Binding a mixed charged and hydrophobic surface on ribosomal protein bS6

The site on bS6, a protein of the bacterial small ribosomal subunit, poses a problem of mixed chemistry. Hydrophobic strand residues lie among acids and bases, beside a glutamate-rich helical stretch, so an antibody Fv must cover nonpolar surface while accommodating charge. All structures and binding outcomes here come from computation rather than experiment.

Target: MKRYETLFIVQSELSSDDITAIIDRYSKIISDMKGTVLKVERWGKRKLAYLIRKQSRGFYILMDYAGNREIVAEVERILKFDDKVLKYMSVKLADSITAEEIERELAGQKAEAEAPAEPPATIKPASAAAAAPAPEATTEG

Starting Fv: VH: EVQLVESGGGLVKPGGSLKLSCAASGFTFGYFFMSWVRQSPEKRLEWVATINYDGSTTYYPDSVKGRFTISRDNAKNTLYLQMSSLRSDDTAIYYCTRHRGGRNDLLYWGQGTILTVSS VL: DIVVTQSPKFMSTSAGDRVSITCKARQDVLFLLNWYQQKPGQSPKLLIYRAMLLFTGVPDRFTGSGSGTDFTLTISSVQSEDVADYFCQQGFSYPLTFGAGTKLELK

Structure prediction before any mutation:
Amino acid sequence: MKRYETLFIVQSELSSDDITAIIDRYSKIISDMKGTVLKVERWGKRKLAYLIRKQSRGFYILMDYAGNREIVAEVERILKFDDKVLKYMSVKLADSITAEEIERELAGQKAEAEAPAEPPATIKPASAAAAAPAPEATTEG
Amino acid sequence: EVQLVESGGGLVKPGGSLKLSCAASGFTFGYFFMSWVRQSPEKRLEWVATINYDGSTTYYPDSVKGRFTISRDNAKNTLYLQMSSLRSDDTAIYYCTRHRGGRNDLLYWGQGTILTVSS
Amino acid sequence: DIVVTQSPKFMSTSAGDRVSITCKARQDVLFLLNWYQQKPGQSPKLLIYRAMLLFTGVPDRFTGSGSGTDFTLTISSVQSEDVADYFCQQGFSYPLTFGAGTKLELK
């Protein structure tokens, strides 16, 4: 299995329920084809680099998943014809990811989401920022 | 809190060897890729090595390939960098870094340990 | 190797000014571009990942934008604590590569 991310931009006027339905649809496509969704990130409404169908804003959604080229092709095929989708792009993050590595990735994401959100210590400014969970572990509006 | 503490830097002559260590705490070590990144006296940042969750896969740039070996001991929560055939242009601060899972975002950096390679 | 080029190399500005630092990748890196801040005498720390997402604890006066080959880090109102070197880094492919840095100073 290989590791992919697909970023797609949907119409900014969609309701929260519509966004969830879109996420569920594409997640199911991946799982039905024996892929594994590692994370879904809602980046929220953001300004587009250029107008798409006269819209200056879109709602950004990132899907991080393990799968194969056929899964990416099917996801992109459906995204291409989805009237709610303004733009999409996919990247291959790794040529190989094993089932054990998928488990470690999922466990790491869960651990980051459950970590206490400690404020940055004022004593050691050279350390990495606080060991708080990364913001991308949560959805954005 | 995530902590990364490097050690083992020092003064070494050209052609010499040195092993760096990085003690990790505040997270489950085996869930994350780890890297070494160095910073030259001119403040240029250069990625040096990456190791996956269990050490089964490693990556190096051509500048250090064959001379440097990254390794990890997940039971001891420790990352290592074995360096050999050292050159004067290996002189740098060496940082231990933790990735965001297996992605190439470098979320946490240690304070660094200084390697000086000089006659 | 994907070379990333920062500009400017040096920037002198006044507190409260809006400033922008650019990073240009020689090849398409999509959104896999990170920004780091290094204050004098400190280690680098992550500001922005995936071109536009703020890392935990980073003030919202920092914004990242761009995709593909052209990326910008913007500070909407420079504070005295923002005096630092700033580096971009592509995470798209190995070898991971950093820009040469931008030094921000206050007048």
């Amino acid at each position: 299995m290989k590791r992919y991310e697909t970023l797609f931009i949907v119409q900014s006027e969609l309701s929260s329920d519509d966004i969830t339905a879109i996420i569920d649809r594409y997640s199911k496509i991946i799982s039905d084809m024996k892929g594994t969704v590692l994370k879904v990130e809602r980046w929220g409404k953001r300004k587009l680099a250029y107008l798409i169908r006269k819209q200056s804003r879109g709602f950004y959604i990132l899907m991080d998943y393990a799968g194969n080229r056929e899964i990416v092709a099917e996801v992109e095929r459906i995204l291409k014809f989805d009237d709610k989708v303004l733009k999409y792009m996919s990247v291959k993050l790794a040529d190989s990811i094993t089932a054990e590595e998928i488990e470690r990735e999922l466990a790491g994401q869960k651990a980051e989401a459950e970590a206490p959100a400690e404020p940055p210590a004022t004593i050691k400014p050279a350390s990495a920022a606080a060991a708080a969970p990364a913001p991308e572990a949560t959805t954005e509006g | 809190e995530v902590q990364l503490v490097e050690s083992g830097g020092g003064l070494v002559k050209p052609g010499g060897s040195l092993k760096l260590s990085c003690a990790a705490s505040g997270f489950t070590f085996g869930y994350f890729f780890m890297s070494w990144v160095r910073q030259s006296p001119e403040k240029r940042l250069e990625w040096v090595a990456t190791i996956n969750y269990d050490g089964s896969t490693t990556y190096y740039p051509d500048s250090v390939k064959g001379r440097f070996t990254i390794s990890r001991d997940n039971a001891k929560n420790t990352l290592y960098l074995q360096m050999s055939s050292l050159r004067s242009d290996d002189t740098a601060i060496y940082y231990c870094t933790r990735h965001r899972g297996g992605r190439n975002d470098l979320l946490y950096w240690g304070q660094g340990t200084i390697l000086t390679v000089s006659s | 190797d994907i070379v990333v080029t920062q500009s400017p190399k040096f920037m002198s500005t006044s507190a409260g000014d809006r400033v922008s630092i650019t990073c240009k990748a020689r090849q398409d890196v999509l959104f896999l571009l990170n920004w780091y801040q290094q204050k004098p005498g400190q280690s680098p720390k992550l500001l922005i990942y995936r071109a536009m997402l703020l890392f935990t604890g980073v003030p919202d006066r920092f914004t990242g934008s761009g995709s593909g080959t052209d990326f910008t880090l913007t500070i909407s109102s420079v504070q005295s604590e923002d005096v630092a070197d700033y580096f971009c880094q592509q995470g798209f492919s190995y070898p991971l590569t950093f820009g040469a840095g931008t030094k921000l100073e206050l007048k």

Binder residues are marked HC (heavy chain) or LC (light chain) and numbered sequentially along each chain; unmarked residues are the target's. The parent sequence is the best design so far.

Trial 1. As far as predicted binding goes, HC R98K with LC M52Y is strongly detrimental. In the parent sequence, HC R98 pairs with E112 and LC M52 lies against W43 and R46. Lysine's shorter reach or tyrosine's bulk could be responsible, but the variant has no reliable pose to examine.

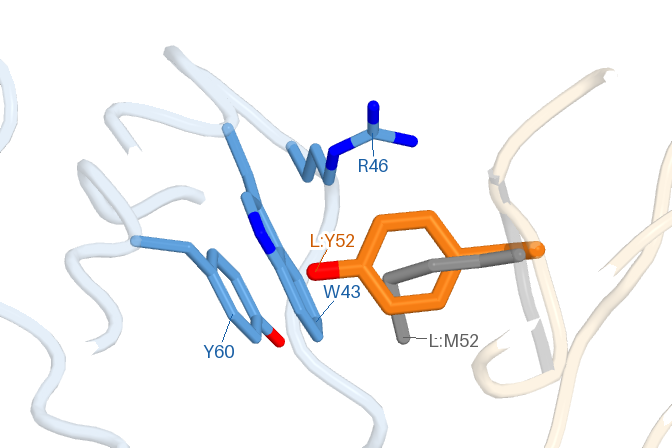
LC M52Y, overlaid on the parent pose near W43, R46 and Y60, with the old side chain gray, the new orange and target residues blue. These views use one predicted model apiece and draw its polar contacts as dashes; the discussion ignores those that don't recur across predictions.

Trial 2. The computed effect of HC Y31F with LC Y49F is a large reduction in engagement. HC Y31 rests on helical A107, G108 and A111, while framework LC Y49 only grazes A134 and P135. Each substitution merely removes a hydroxyl, yet no dependable pose emerges, and the original contacts do not explain why.

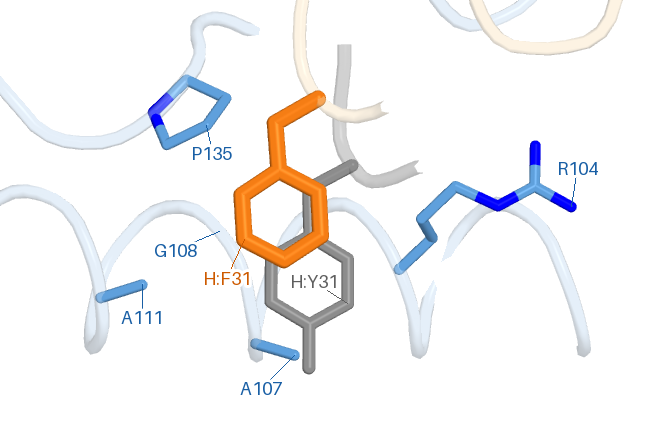
HC Y31F beside R104, A107, G108 and A111.

Trial 3. If HC D54E and LC F31Q are made, predicted binding falls sharply. HC E54 remains an acid near E100. LC Q31 keeps the phenylalanine's contacts with L7 and W43 but loses L62 and M89, and LC L32 leaves V91. A polar amide probably covers this hydrophobic patch poorly.

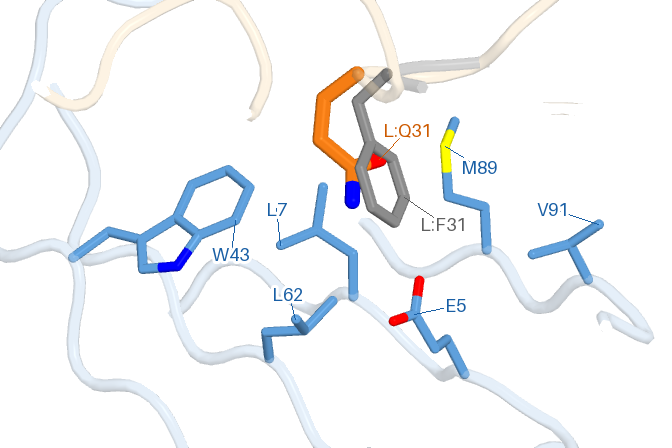
LC F31Q among L7, W43, L62 and M89.

Trial 4. Modelled engagement by the HC R103S, LC F31Y variant strengthens, and it becomes the parent sequence. LC Y31 preserves the ring's packing and adds a hydrogen bond to E5, plausibly suiting a hydrophobic patch with an acidic edge. In CDR-H3, serine relieves arginine's proximity to R3 but surrenders salt bridges to D64 and E105. Neither substitution can be credited alone.

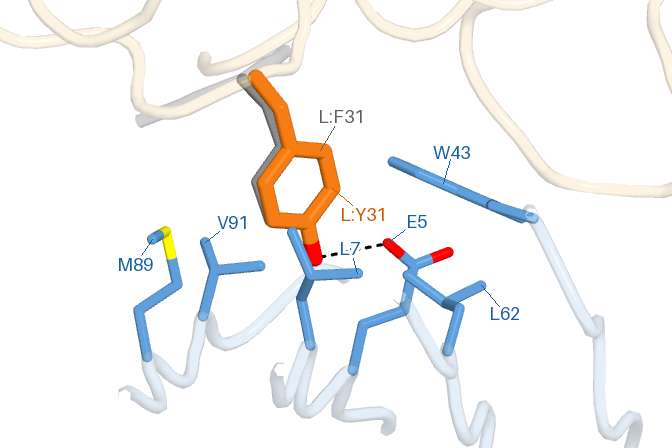
LC F31Y with E5, L7, W43, L62 and M89.

Trial 5. For binding, HC R100N with HC L107R is predicted to be highly unfavorable. HC R100 had bridged to E41, despite nearby K39, and HC L107 had brushed E112. The Fv adopts a different pose, with both new residues against S127 and HC N100 also against A128, apparently a poor exchange.

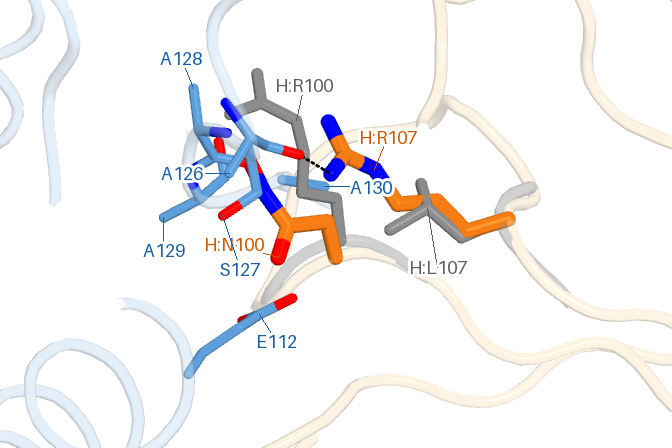
HC R100N and L107R near S127 and A128, with the old binder overlaid on the new pose.

Trial 6. With HC G101R and LC M52F, computed engagement is far below that of the parent sequence. Where glycine scarcely met E105, arginine bridges to E105 and E112 but approaches positive K39. LC F52 retains W43 and R46, losing methionine's Y60 contact and the backbone hydrogen bond to R46. The pose changes, so the added salt bridges may come at the expense of overall fit.

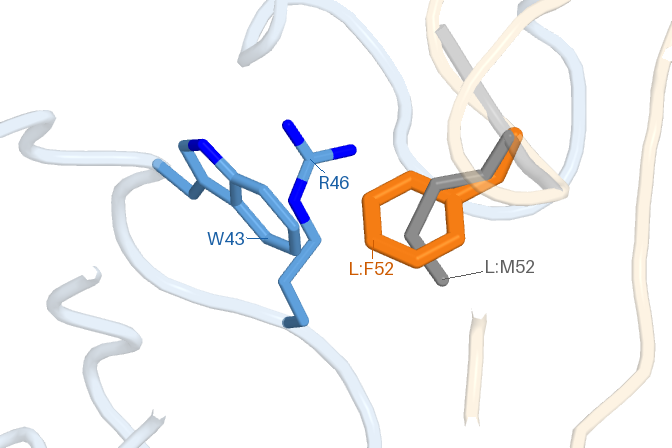
LC M52F beside W43 and R46, with the old binder overlaid on the new pose.

Trial 7. When LC L30Y and LC F92Y are introduced, predicted binding rises, and both are carried forward. The tyrosines keep their predecessors' partners: M89 and V91 for LC Y30, and V91 for LC Y92. As the pose shifts, LC Y31 gains V91, LC L32 loses it, and HC Y31 regains A111, lost in trial 4. The rings may cover the strand surface better.

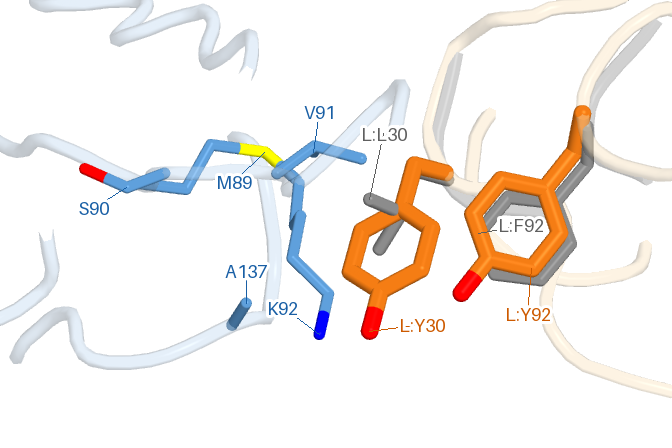
LC L30Y and F92Y near M89 and V91, with the old binder overlaid on the new pose.

Trial 8. Engagement by the HC Y53D, LC R50I variant wanes greatly in the model, leaving no trustworthy pose. HC Y53 had packed against E101 and R104 and hydrogen-bonded to E105; LC R50 had paired with E5 and lain against W43. Placing an acid among glutamates and removing a countercharge are both plausible costs.

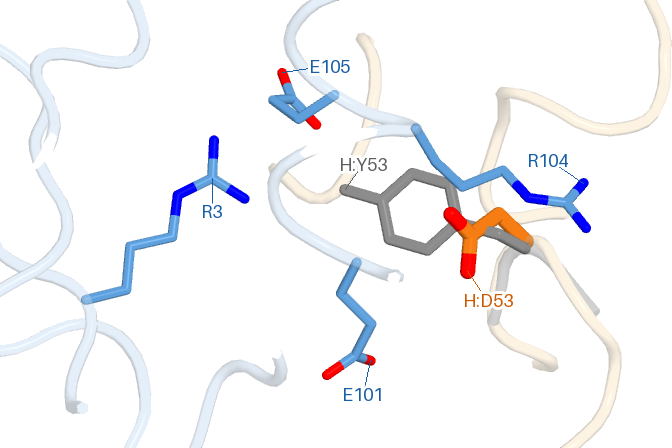
HC Y53D overlaid on the parent pose near E101, R104 and E105.

Trial 9. In terms of predicted binding, HC Y31K with LC Y49M is severely detrimental. LC position 49 has no consistent contact before or after. HC K31 keeps only G108 of the tyrosine's three partners, and the HC R98 bridge to E112 disappears. These small helical residues seem to suit a flat ring better than a flexible cation.

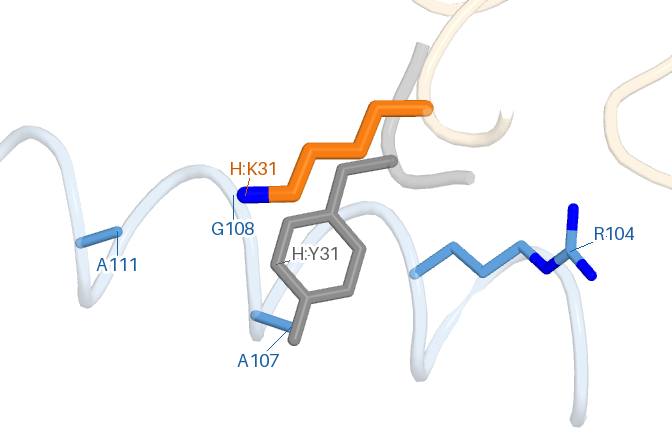
HC Y31K beside A107, G108 and A111.

Trial 10. The modelled effect of HC Y108M with LC L53E is reduced engagement. LC E53 preserves leucine's W43 contact and adds a salt bridge to R46, but in a different pose. HC position 108 has no stable target contact in either form, so local contacts leave the decline unexplained.

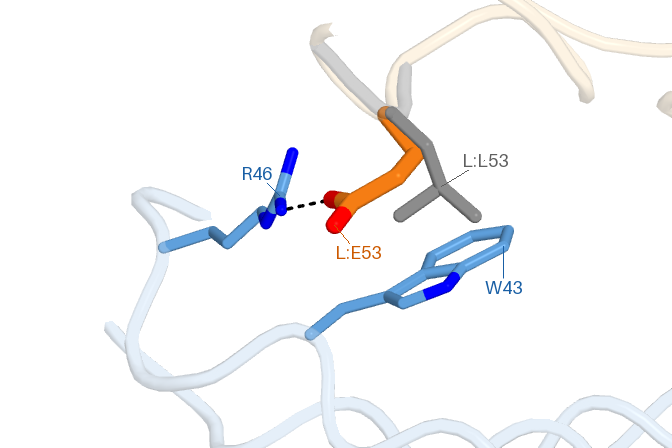
LC L53E with W43 and R46, the old binder overlaid on the new pose.

Trial 11. If HC L107G and LC Y31R are made, expected binding drops steeply, and the Fv cannot be placed with confidence. HC L107 had no persistent contact, though glycine could loosen CDR-H3. Arginine might complement E5, but probably cannot replace the ring's fit against L7, W43, L62, M89 and V91.

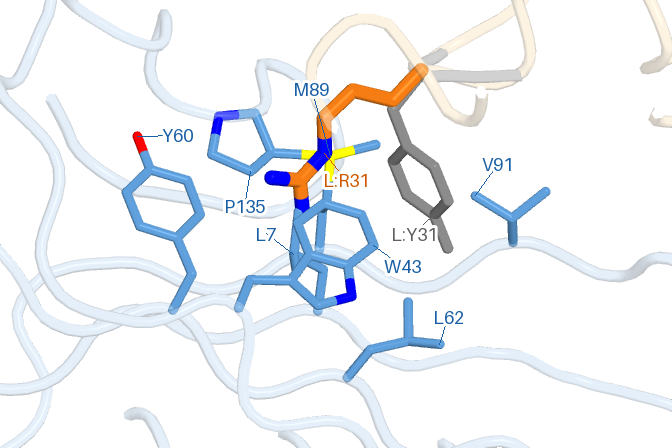
LC Y31R overlaid on the parent pose among L7, W43, L62, M89 and V91.

Trial 12. Predicted engagement by the HC Y53F, HC G102S variant persists about unchanged, and the parent sequence stays. HC F53 loses the hydrogen bond to E105 but packs against E101, R104 and E105. HC S102 keeps glycine's backbone bond to E105 and adds hydrogen bonds to R3 and E105. The tyrosine hydroxyl may be dispensable, or serine may compensate.

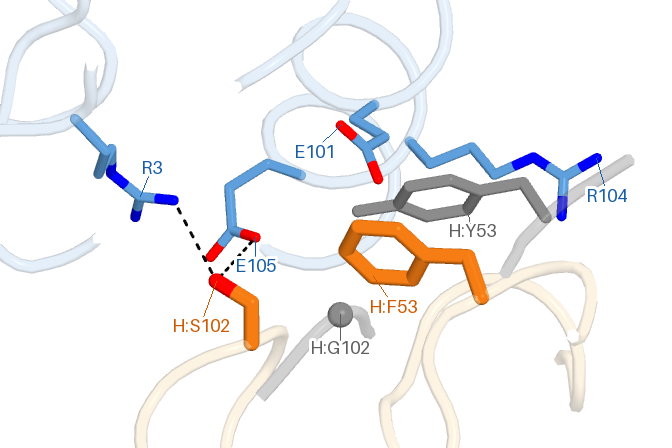
HC Y53F and G102S near R3, E101, R104 and E105.

Trial 13. As regards binding, HC R100N with HC S103R is computed to be beneficial, and both are retained. HC N100 gives up the E41 bridge and has no regular contact. Where serine only skimmed R3, the restored HC R103 bridges to E5, E41 and D64 and packs against R3 and L93, despite the positive charges of R3 and K39. LC L32 also recovers V91. Given trials 4 and 5, both positions appear context dependent: one arginine may serve this acidic cluster better than two.

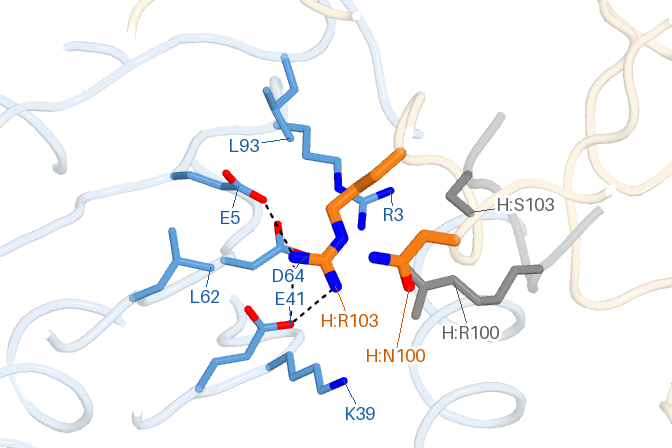
HC S103R and R100N near R3, E5, K39, E41 and D64.

Trial 14. With HC R98Y and LC Y30F, predicted engagement is lower than for the parent sequence. LC F30 still covers M89 and V91, whereas HC Y98 forfeits the E112 salt bridge without a replacement, and HC R103 stops packing against R3. The lost charge pair is a likely, though unisolated, cause.

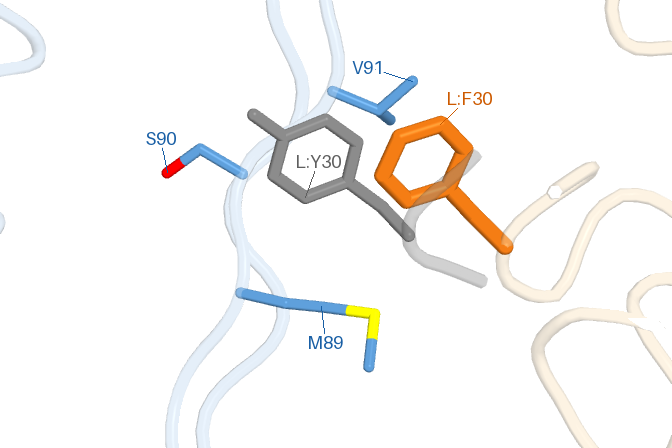
LC Y30F beside M89, S90 and V91.

The best design is that of trial 13, combining HC R100N with LC L30Y, F31Y and F92Y. It has a confidently modelled interface and is predicted to bind far better than the starting Fv.

Final Fv: VH: EVQLVESGGGLVKPGGSLKLSCAASGFTFGYFFMSWVRQSPEKRLEWVATINYDGSTTYYPDSVKGRFTISRDNAKNTLYLQMSSLRSDDTAIYYCTRHNGGRNDLLYWGQGTILTVSS VL: DIVVTQSPKFMSTSAGDRVSITCKARQDVYYLLNWYQQKPGQSPKLLIYRAMLLFTGVPDRFTGSGSGTDFTLTISSVQSEDVADYFCQQGYSYPLTFGAGTKLELK

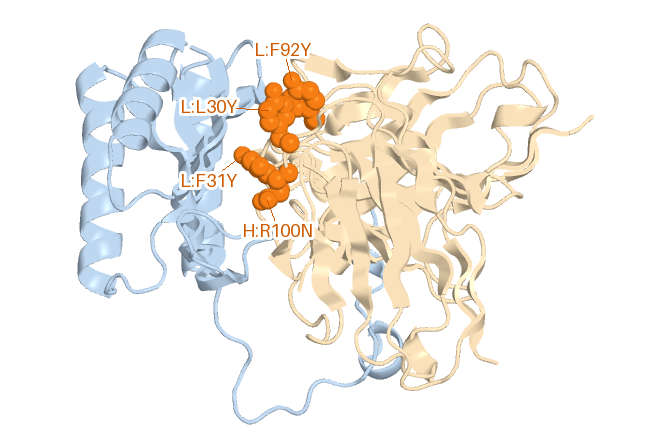
The final complex, with the target pale blue, the binder pale orange and side chains differing from the start as orange spheres.

For this target, the predictions favor tyrosines at LC 30, 31 and 92 over the hydrophobic strands, with LC Y31 also reaching E5. They favor arginine at HC 103 for E5, E41 and D64 when HC 100 is asparagine, and retention of LC R50 for E5 and HC R98 for E112. The helical stretch suits rings at HC 31 and 53, while LC M52 and L53 provide nonpolar cover for W43. Although paired substitutions limit attribution, the predictions argue against replacing the rings at LC 31, HC 31 or HC 53 with charged or amide side chains, enlarging LC M52 to an aromatic, or adding salt bridges at the cost of the established pose.